Scientist: The target is a bacterial DUF4232 domain-containing protein: MRRLTTALAMTLALSPVILPSTLAGAATLHLAPSCKPAQMKVSLGVSQGAAGTFYYPIVFTNEGATCTIFGVPSIRAGLRPVAKKPPTYVGLWARNLSMGYFPALHRIGHHQSVSVAFAVSDPYNYTASQCRPKGAAGVYVTLGSFARAFVPIPHLIVCSALPDLVTRLIVPGTSGV

The starting minibinder is: MNQNSVSGEKDGYSVKMSLKGDKVILEVKEKGKKKPIKVEFTPASDSFPIKEVYKKNNQLYVKIVDDNGKETTIPVPQ

In silico complex, binder last:
Amino acid sequence: MRRLTTALAMTLALSPVILPSTLAGAATLHLAPSCKPAQMKVSLGVSQGAAGTFYYPIVFTNEGATCTIFGVPSIRAGLRPVAKKPPTYVGLWARNLSMGYFPALHRIGHHQSVSVAFAVSDPYNYTASQCRPKGAAGVYVTLGSFARAFVPIPHLIVCSALPDLVTRLIVPGTSGV
Amino acid sequence: MNQNSVSGEKDGYSVKMSLKGDKVILEVKEKGKKKPIKVEFTPASDSFPIKEVYKKNNQLYVKIVDDNGKETTIPVPQ
């Protein structure tokens, strides 16, 4: 055998047991871009009440090309926006409850949605002095670098004096769960 | 402020997820431990929930499920 050990070097370079799975799949896969504020619509999902709590899904719908999203929105009740005025907030910021969930990266196609549960403990669970209930017109919502959006919620009442508002991690769909 | 970072906690484990280019970074912390352990990987899909974090033979693992329902287990070194 002529020591054309070039075949040996070529064999080592073609170690197919190690390379095929890493090159065939992962080398060409790139994450879809992050969802941009301009492509996202923020709306109210189907509301529910159960066991002294009101649930208001906050829905993020992709109106543009496929994108990825994850994170935790900041949510606070408030009065209806007035042009060229800062928001008038009502009560406290919703607390994020991350317990019971692991994070996820969400890919959303055109007209697909993700959502978050926004939960309000019924003000009647507390004394009036503990809660100091206040009416609101809806909620102000931000997510990362998104511009603040207002989501109307009819007949919303929140505690202004205690943190009765919670939100959770984003999940697929429109129900927040 | 890292706006592309999210944390969650279940079953005595916490996970912080963030993105760096086309890689996913997970910081996994076991309850009662001082420091999280970091792992990077290139996902096979750009949509995945973390289904489970568990320990087997003193090694941490993260199980993910892609949008086709396929499970992948990622060892967390240390």
């Amino acid at each position: 055998m002529r020591r054309l050990t070039t075949a040996l070097a070529m064999t080592l370079a073609l170690s197919p047991v190690i390379l095929p799975s890493t090159l065939a799949g992962a080398a060409t896969l790139h994450l879809a871009p992050s969802c941009k504020p301009a492509q996202m619509k923020v709306s109210l999902g189907v509301s529910q009440g159960a066991a002294g709590t009101f649930y208001y899904p906050i829905v993020f719908t992709n109106e543009g090309a496929t994108c990825t999203i994850f994170g935790v929105p900041s949510i606070r009740a408030g009065l209806r926006p007035v042009a060229k005025k800062p928001p008038t907030y009502v009560g406290l910021w919703a607390r994020n409850l991350s317990m019971g969930y692991f994070p996820a990266l969400h890919r959303i196609g055109h007209h697909q949605s993700v959502s978050v549960a926004f939960a309000v403990s019924d003000p009647y669970n507390y004394t009036a002095s503990q809660c100091r209930p206040k009416g609101a017109a809806g909620v102000y919502v931000t997510l990362g670098s998104f511009a603040r959006a207002f989501v109307p919620i009819p007949h919303l009442i929140v505690c202004s004096a205690l943190p009765d508002l919670v939100t959770r991690l984003i999940v697929p769909g429109t129900s927040g769960v | 402020m890292n706006q592309n970072s999210v944390s969650g906690e279940k079953d005595g484990y916490s996970v912080k997820m963030s993105l760096k280019g086309d890689k996913v970074i997970l910081e996994v912390k076991e309850k009662g431990k001082k420091k999280p352990i970091k792992v990077e990987f290139t996902p096979a899909s750009d949509s995945f929930p973390i289904k489970e974090v568990y320990k087997k033979n003193n090694q941490l693992y993260v199980k993910i499920v892609d949008d086709n329902g396929k499970e992948t287990t990622i060892p967390v070194p240390q």

Colleague: All structures and binding outcomes here are computed predictions, not measurements.

Scientist: What does histidine in place of the binder's Asn4 do? That loop asparagine only grazes the target's Phe70.

Colleague: Predicted affinity increases, and this becomes the working design. His4 hydrogen-bonds to the backbone of Phe70 and rests against the target's Phe70 and Gly144, while binder Pro43 meets target Leu31. The ring probably helps by offering both a flat surface and a polar nitrogen.

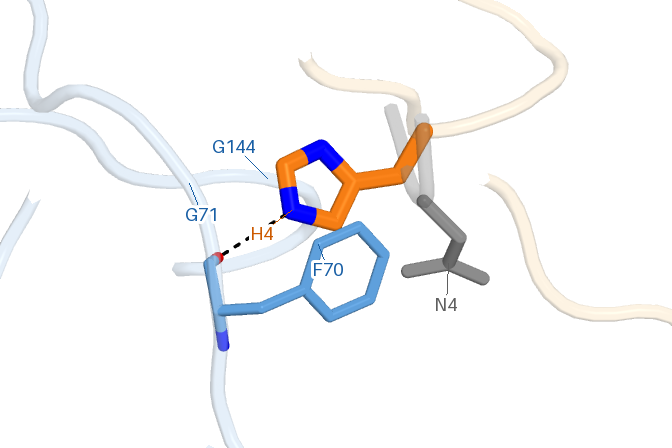
Histidine in place of Asn4 near Phe70, Gly71 and Gly144, with the old side chain gray, the new one orange and target residues blue. Here and below, any dashes link polar atoms that lie close in one sampled model; some don't hold up in repeat predictions, and the text doesn't count them.

Scientist: And glutamine in place of Met1, which has no lasting contact with the target?

Colleague: That variant comes out behind in the prediction. Gln1 makes no stable contact either, but binder His4 trades its hydrogen bond for contact with target Phe146, and binder Asp46 and Ser47 lose packing against target Thr68 and Arg107. The cost seems indirect.

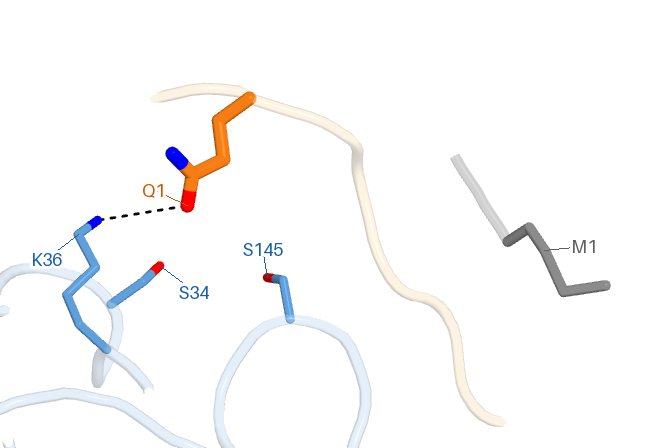
Glutamine in place of Met1 with target Ser34, Lys36 and Ser145, the old binder overlaid on the new pose.

Scientist: Lys10, on the binder's first strand, lies against the target's Gly100 and Phe102. What about tyrosine there?

Colleague: Predicted affinity falls sharply, and no reliable binding pose emerges. A slender, flexible lysine may fit along this loop where a rigid ring cannot, or its charge may matter.

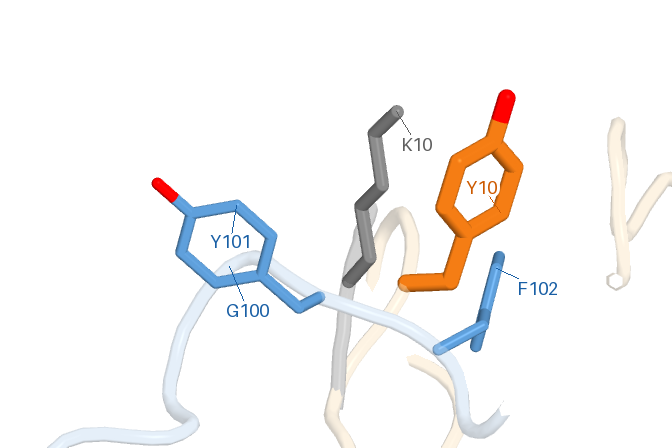
Tyrosine in place of Lys10 by target Gly100, Tyr101 and Phe102, overlaid on the earlier design's pose.

Scientist: How does proline fare in place of Ala44, a loop residue that brushes the target's Leu29?

Colleague: It comes out far ahead in the prediction and joins His4 in the working design. Pro44 has no persistent target contact, though binder Asp22 gains a hydrogen bond to the backbone of target Leu31. Proline restricts backbone motion, so it may hold its loop in a shape suited to binding.

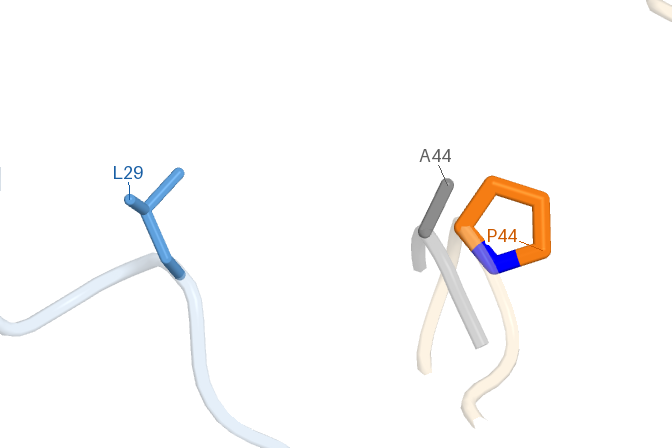
Proline in place of Ala44 beside target Leu29.

Scientist: The binder's Glu9 pairs backbone to backbone with the target's Gly100 and Tyr101. What happens with aspartate?

Colleague: Predicted affinity decreases steeply. Asp9 keeps both the pairing and the charge, so the contacts don't explain it. Aspartate is generally less comfortable in a strand, which could contribute.

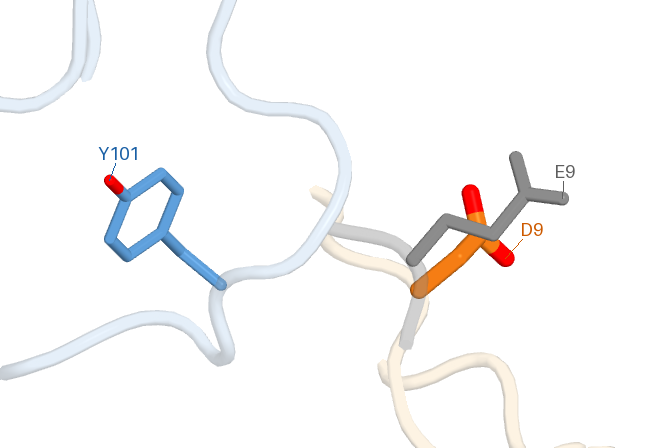
Aspartate in place of Glu9 beside target Tyr101.

Scientist: Take glutamine in place of Met1, asparagine in place of Ser47 and glutamate in place of Asp67 together. Of the old residues, only Ser47 holds a contact, against the target's Arg107.

Colleague: Predicted affinity stays about level, so the working design stands. Asn47 keeps that contact and adds a hydrogen bond to the arginine's backbone, while Glu67 forms a salt bridge with it. These additions may be worth little, or be offset by Gln1.

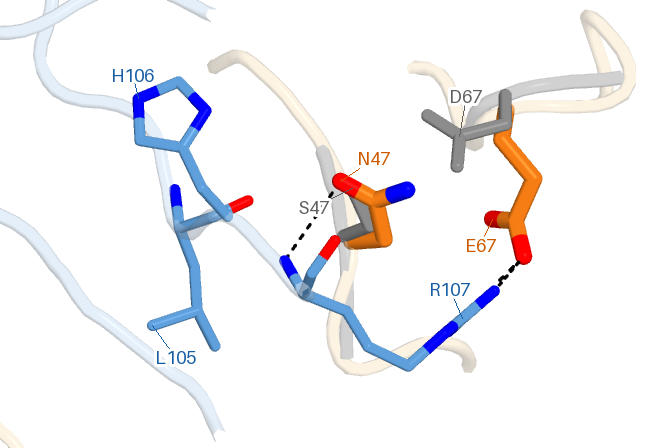
Asparagine in place of Ser47 and glutamate in place of Asp67, with target Leu105, His106 and Arg107.

Scientist: What about leucine in place of Met1, glutamate in place of Ser7 and proline in place of Asp22? Met1 is free, and Ser7 skims the target's Ser98 and Pro103. Asp22 lies against target His30 and hydrogen-bonds to it and to the Leu31 backbone.

Colleague: The variant comes out far behind in the prediction. Leu1 stays free, Glu7 just grazes Pro103, and Pro22 scarcely reaches His30. Proline has no polar side chain to replace the aspartate's bonds, a plausible cause, though the substitutions can't be separated.

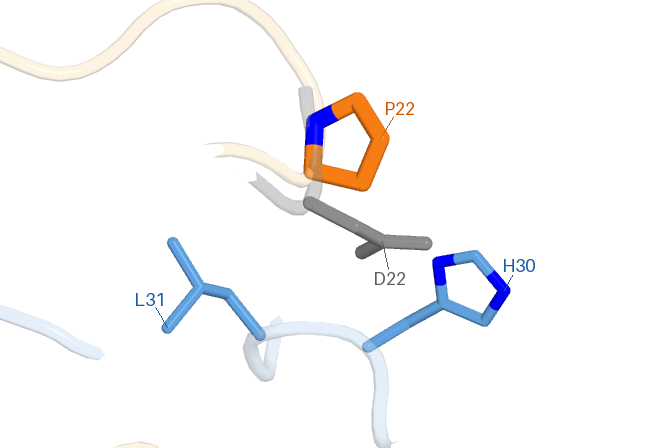
Proline in place of Asp22 near target His30 and Leu31.

Scientist: And glutamate alone in place of Asp67, which has no regular partner on the target?

Colleague: Predicted affinity is essentially unchanged, and Asp67 stays. The longer side chain again forms a salt bridge with target Arg107. Ion pairs often repay little more than the cost of displacing water and immobilizing side chains, which may apply here.

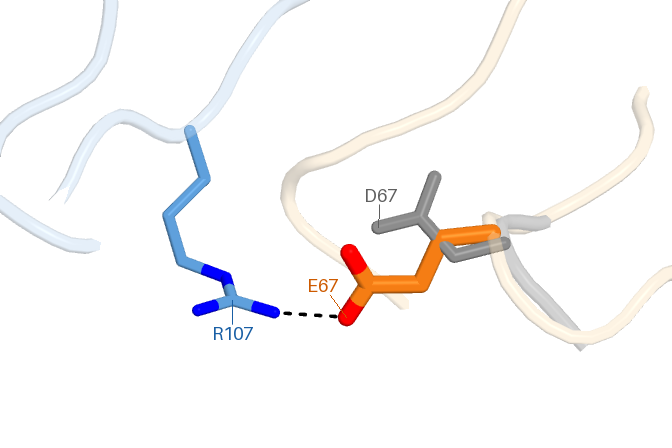
Glutamate in place of Asp67 with target Arg107.

Scientist: Consider leucine in place of Asn2, alanine in place of His4 and phenylalanine in place of Gly21. Asn2 is unengaged, His4 now only skims the target's Phe70, and Gly21 skims its Leu31.

Colleague: There is a large fall in predicted affinity. The new residues add no contacts, and binder Asp22 loses its packing on His30 and its bond to Leu31. A bulky ring replacing the neighboring glycine might distort that loop, although losing the histidine could also matter.

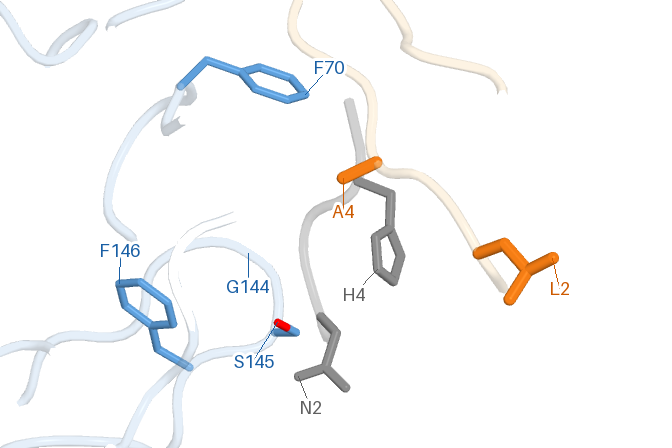
Alanine in place of His4 and leucine in place of Asn2, with target Phe70, Gly144, Ser145 and Phe146.

Scientist: What of glutamine in place of Glu9, threonine in place of Leu19 and asparagine in place of Asp22? Glu9 and Asp22 have the bonds described, and Leu19, on the second strand, nestles against the target's Leu31, Phe70 and Leu105.

Colleague: Predicted affinity decreases. Gln9 keeps the backbone pairing and adds contact with target Met99, but Thr19 no longer reaches Leu105, and Asn22 holds His30 without the Leu31 bond. A smaller, more polar residue probably fills that hydrophobic patch less well, but its share of the loss is uncertain.

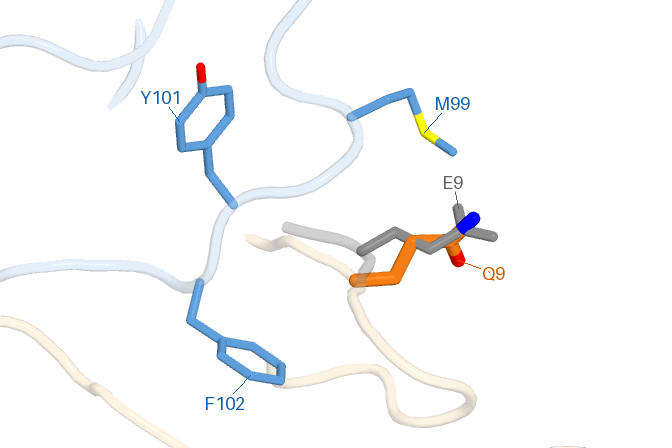
Glutamine in place of Glu9 near target Met99, Tyr101 and Phe102.

Scientist: Suppose we put aspartate in place of Asn2, arginine in place of Lys10 and isoleucine in place of Ser47. Asn2 is free, Lys10 rests on target Gly100 and Phe102, and Ser47 on Arg107.

Colleague: Predicted affinity falls a long way, with no dependable pose to inspect. Arginine preserves the charge, so if position 10 is responsible, shape matters there. Either other substitution could be the cause, however.

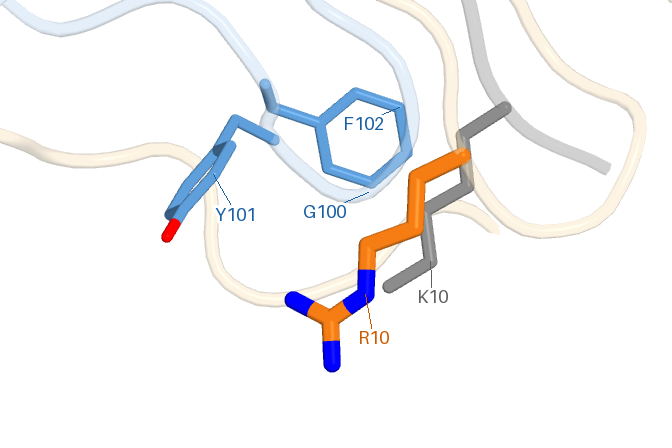
Arginine in place of Lys10 by target Gly100, Tyr101 and Phe102.

Scientist: How about asparagine in place of Ser5, a loop residue in glancing contact with the target's Phe70?

Colleague: It comes out well behind in the prediction. Asn5 touches Phe70 just as lightly, while binder Asp22 loses its bond to target Leu31. The local contacts don't account for so large an effect.

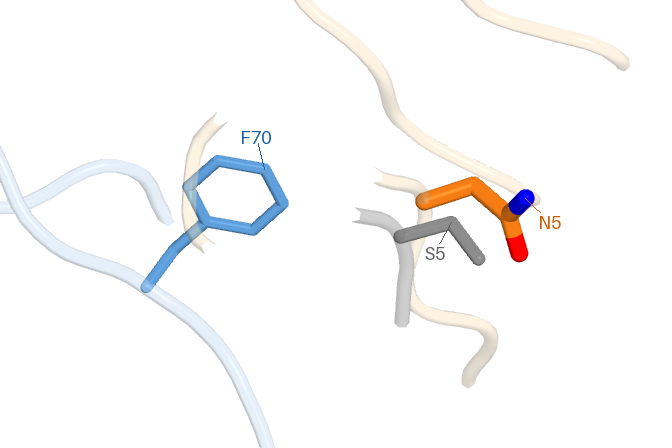
Asparagine in place of Ser5 beside target Phe70.

Scientist: Now take alanine in place of Lys10, tryptophan in place of Phe48 and alanine in place of Glu52. Lys10 covers the target's Gly100 and Phe102, and Glu52 grazes Phe102. Phe48, on the fifth strand, packs against target Leu105 and pairs with its backbone.

Colleague: Predicted affinity decreases greatly, and the complex has no trustworthy pose. Alanine removes most of the lysine's packing surface, and tryptophan might crowd the strand pairing, but neither effect is isolated.

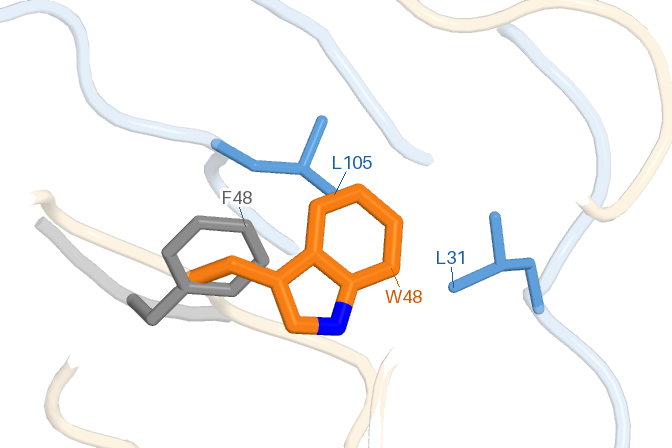
Tryptophan in place of Phe48 by target Leu31 and Leu105, overlaid on the earlier design's pose.

Scientist: What does asparagine in place of Asp22 do alone, given the aspartate's bonds to target His30 and Leu31?

Colleague: Predicted affinity falls heavily. Asn22 still lies against His30 and bonds to the backbones of target Leu29 and Leu31, but the His30 hydrogen bond is gone. That bond can't be the whole story, since the earlier Asn22 variant keeps it and also falls behind, though by less. The negative charge may be what suits this site.

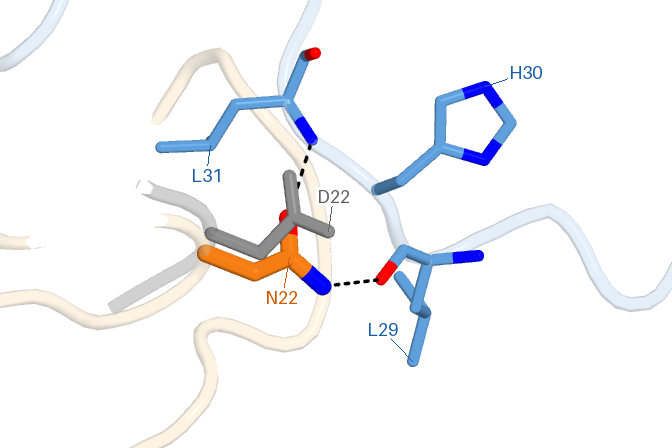
Asparagine in place of Asp22 with target Leu29, His30 and Leu31.

Scientist: And aspartate in place of Gly8, asparagine in place of Tyr13 and tyrosine in place of Phe48? Gly8 skims the target's Ser98 and Tyr101 through Pro103, Tyr13 leans on Phe102, and Phe48 holds Leu105.

Colleague: That combination lands far behind in the prediction, without a credible pose. Each substitution adds polarity near hydrophobic target residues, and Asn13 also gives up an aromatic ring. Any of them could be responsible.

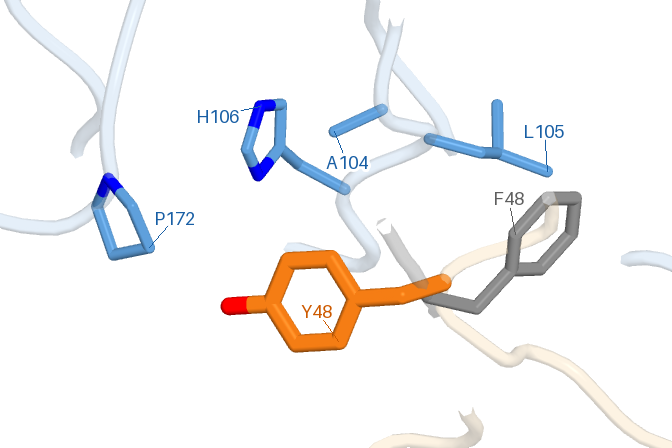
Tyrosine in place of Phe48 with target Ala104, Leu105, His106 and Pro172, overlaid on the earlier design's pose.

Scientist: What about serine in place of Asn2, asparagine in place of Gln3 and serine in place of Glu9? Only Glu9 is engaged, through its backbone pairing with target Gly100 and Tyr101.

Colleague: Predicted affinity decreases markedly. Ser2 and Asn3 stay unengaged, and Ser9 pairs only with Tyr101. Together with the aspartate result, this suggests position 9 prefers a longer side chain, though the other substitutions may contribute.

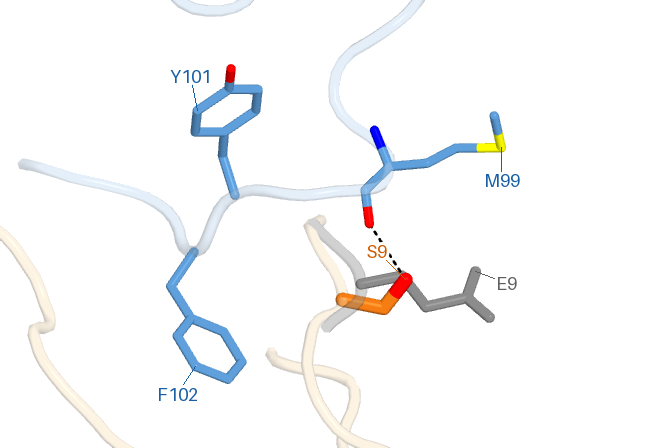
Serine in place of Glu9 near target Met99, Tyr101 and Phe102.

Scientist: How do glutamine in place of Met1, asparagine in place of Ser47 and valine in place of Pro49 fare? Met1 is free, Ser47 meets the target's Arg107, and Pro49, on the fifth strand, brushes its Pro103 and Ala104.

Colleague: Predicted affinity rises, and all three enter the working design. Gln1 stays free, Asn47 contacts target His106 and Arg107, and Val49 settles against Ala104. Binder Glu9 also regains backbone pairing with target Ser98. Valine suits strands better than proline and is a likely contributor, since the other two brought no gain alongside Glu67, but it is never tested alone.

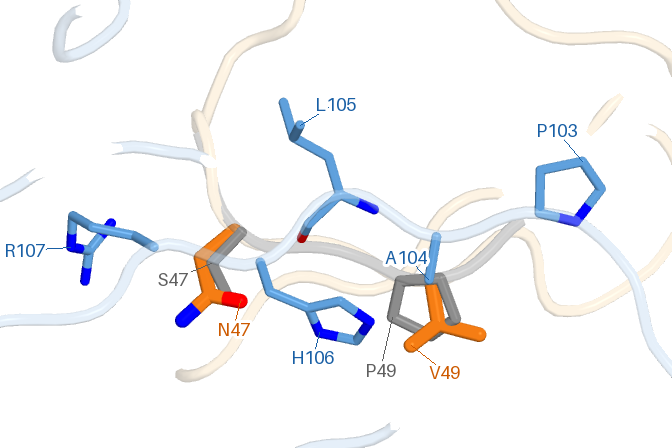
Asparagine in place of Ser47 and valine in place of Pro49, along target Pro103, Ala104, Leu105, His106 and Arg107.

Scientist: Which design is best overall?

Colleague: That one, with Gln1, His4, Pro44, Asn47 and Val49. It comes out far ahead of the start in the prediction, with a confidently modelled interface: QNQHSVSGEKDGYSVKMSLKGDKVILEVKEKGKKKPIKVEFTPPSDNFVIKEVYKKNNQLYVKIVDDNGKETTIPVPQ

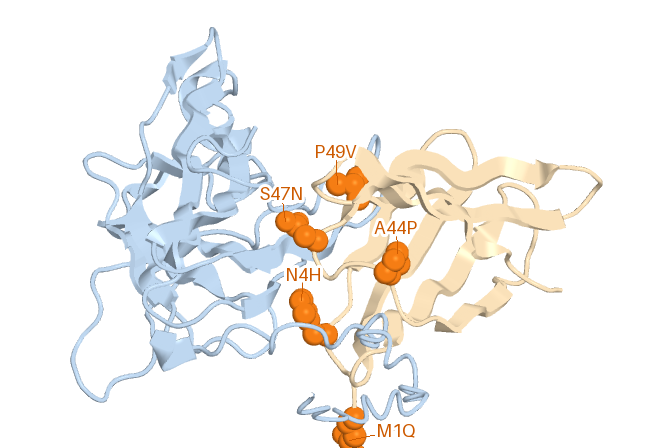
The final complex, target pale blue and binder pale orange, with side chains that differ from the start as orange spheres.

Scientist: So what does this target want from a binder?

Colleague: The predictions favor backbone pairing along the target's Ser98 to Leu105 stretch, through binder Glu9, Phe48 and Ile50, backed by hydrophobic packing. Binder Tyr13, Val15, Ile50 and Val53 cover target Phe102, while Val6, Met17, Leu19 and Phe48 share the surface formed by Leu31, Phe70, Pro103 and Leu105.

Around that core, they favor histidine at binder position 4, slender lysine at 10, aspartate at 22 facing target His30, proline at 44 and probably valine at 49. Binder Asp46 already forms a salt bridge with target Arg107, and glutamate at 67 adds no predicted benefit.

They disfavor shortening Glu9, a ring at position 10, neutralizing Asp22 and asparagine at 5. Changing Phe48 or making the hydrophobic contacts more polar also looks risky, though that evidence comes only from combined substitutions.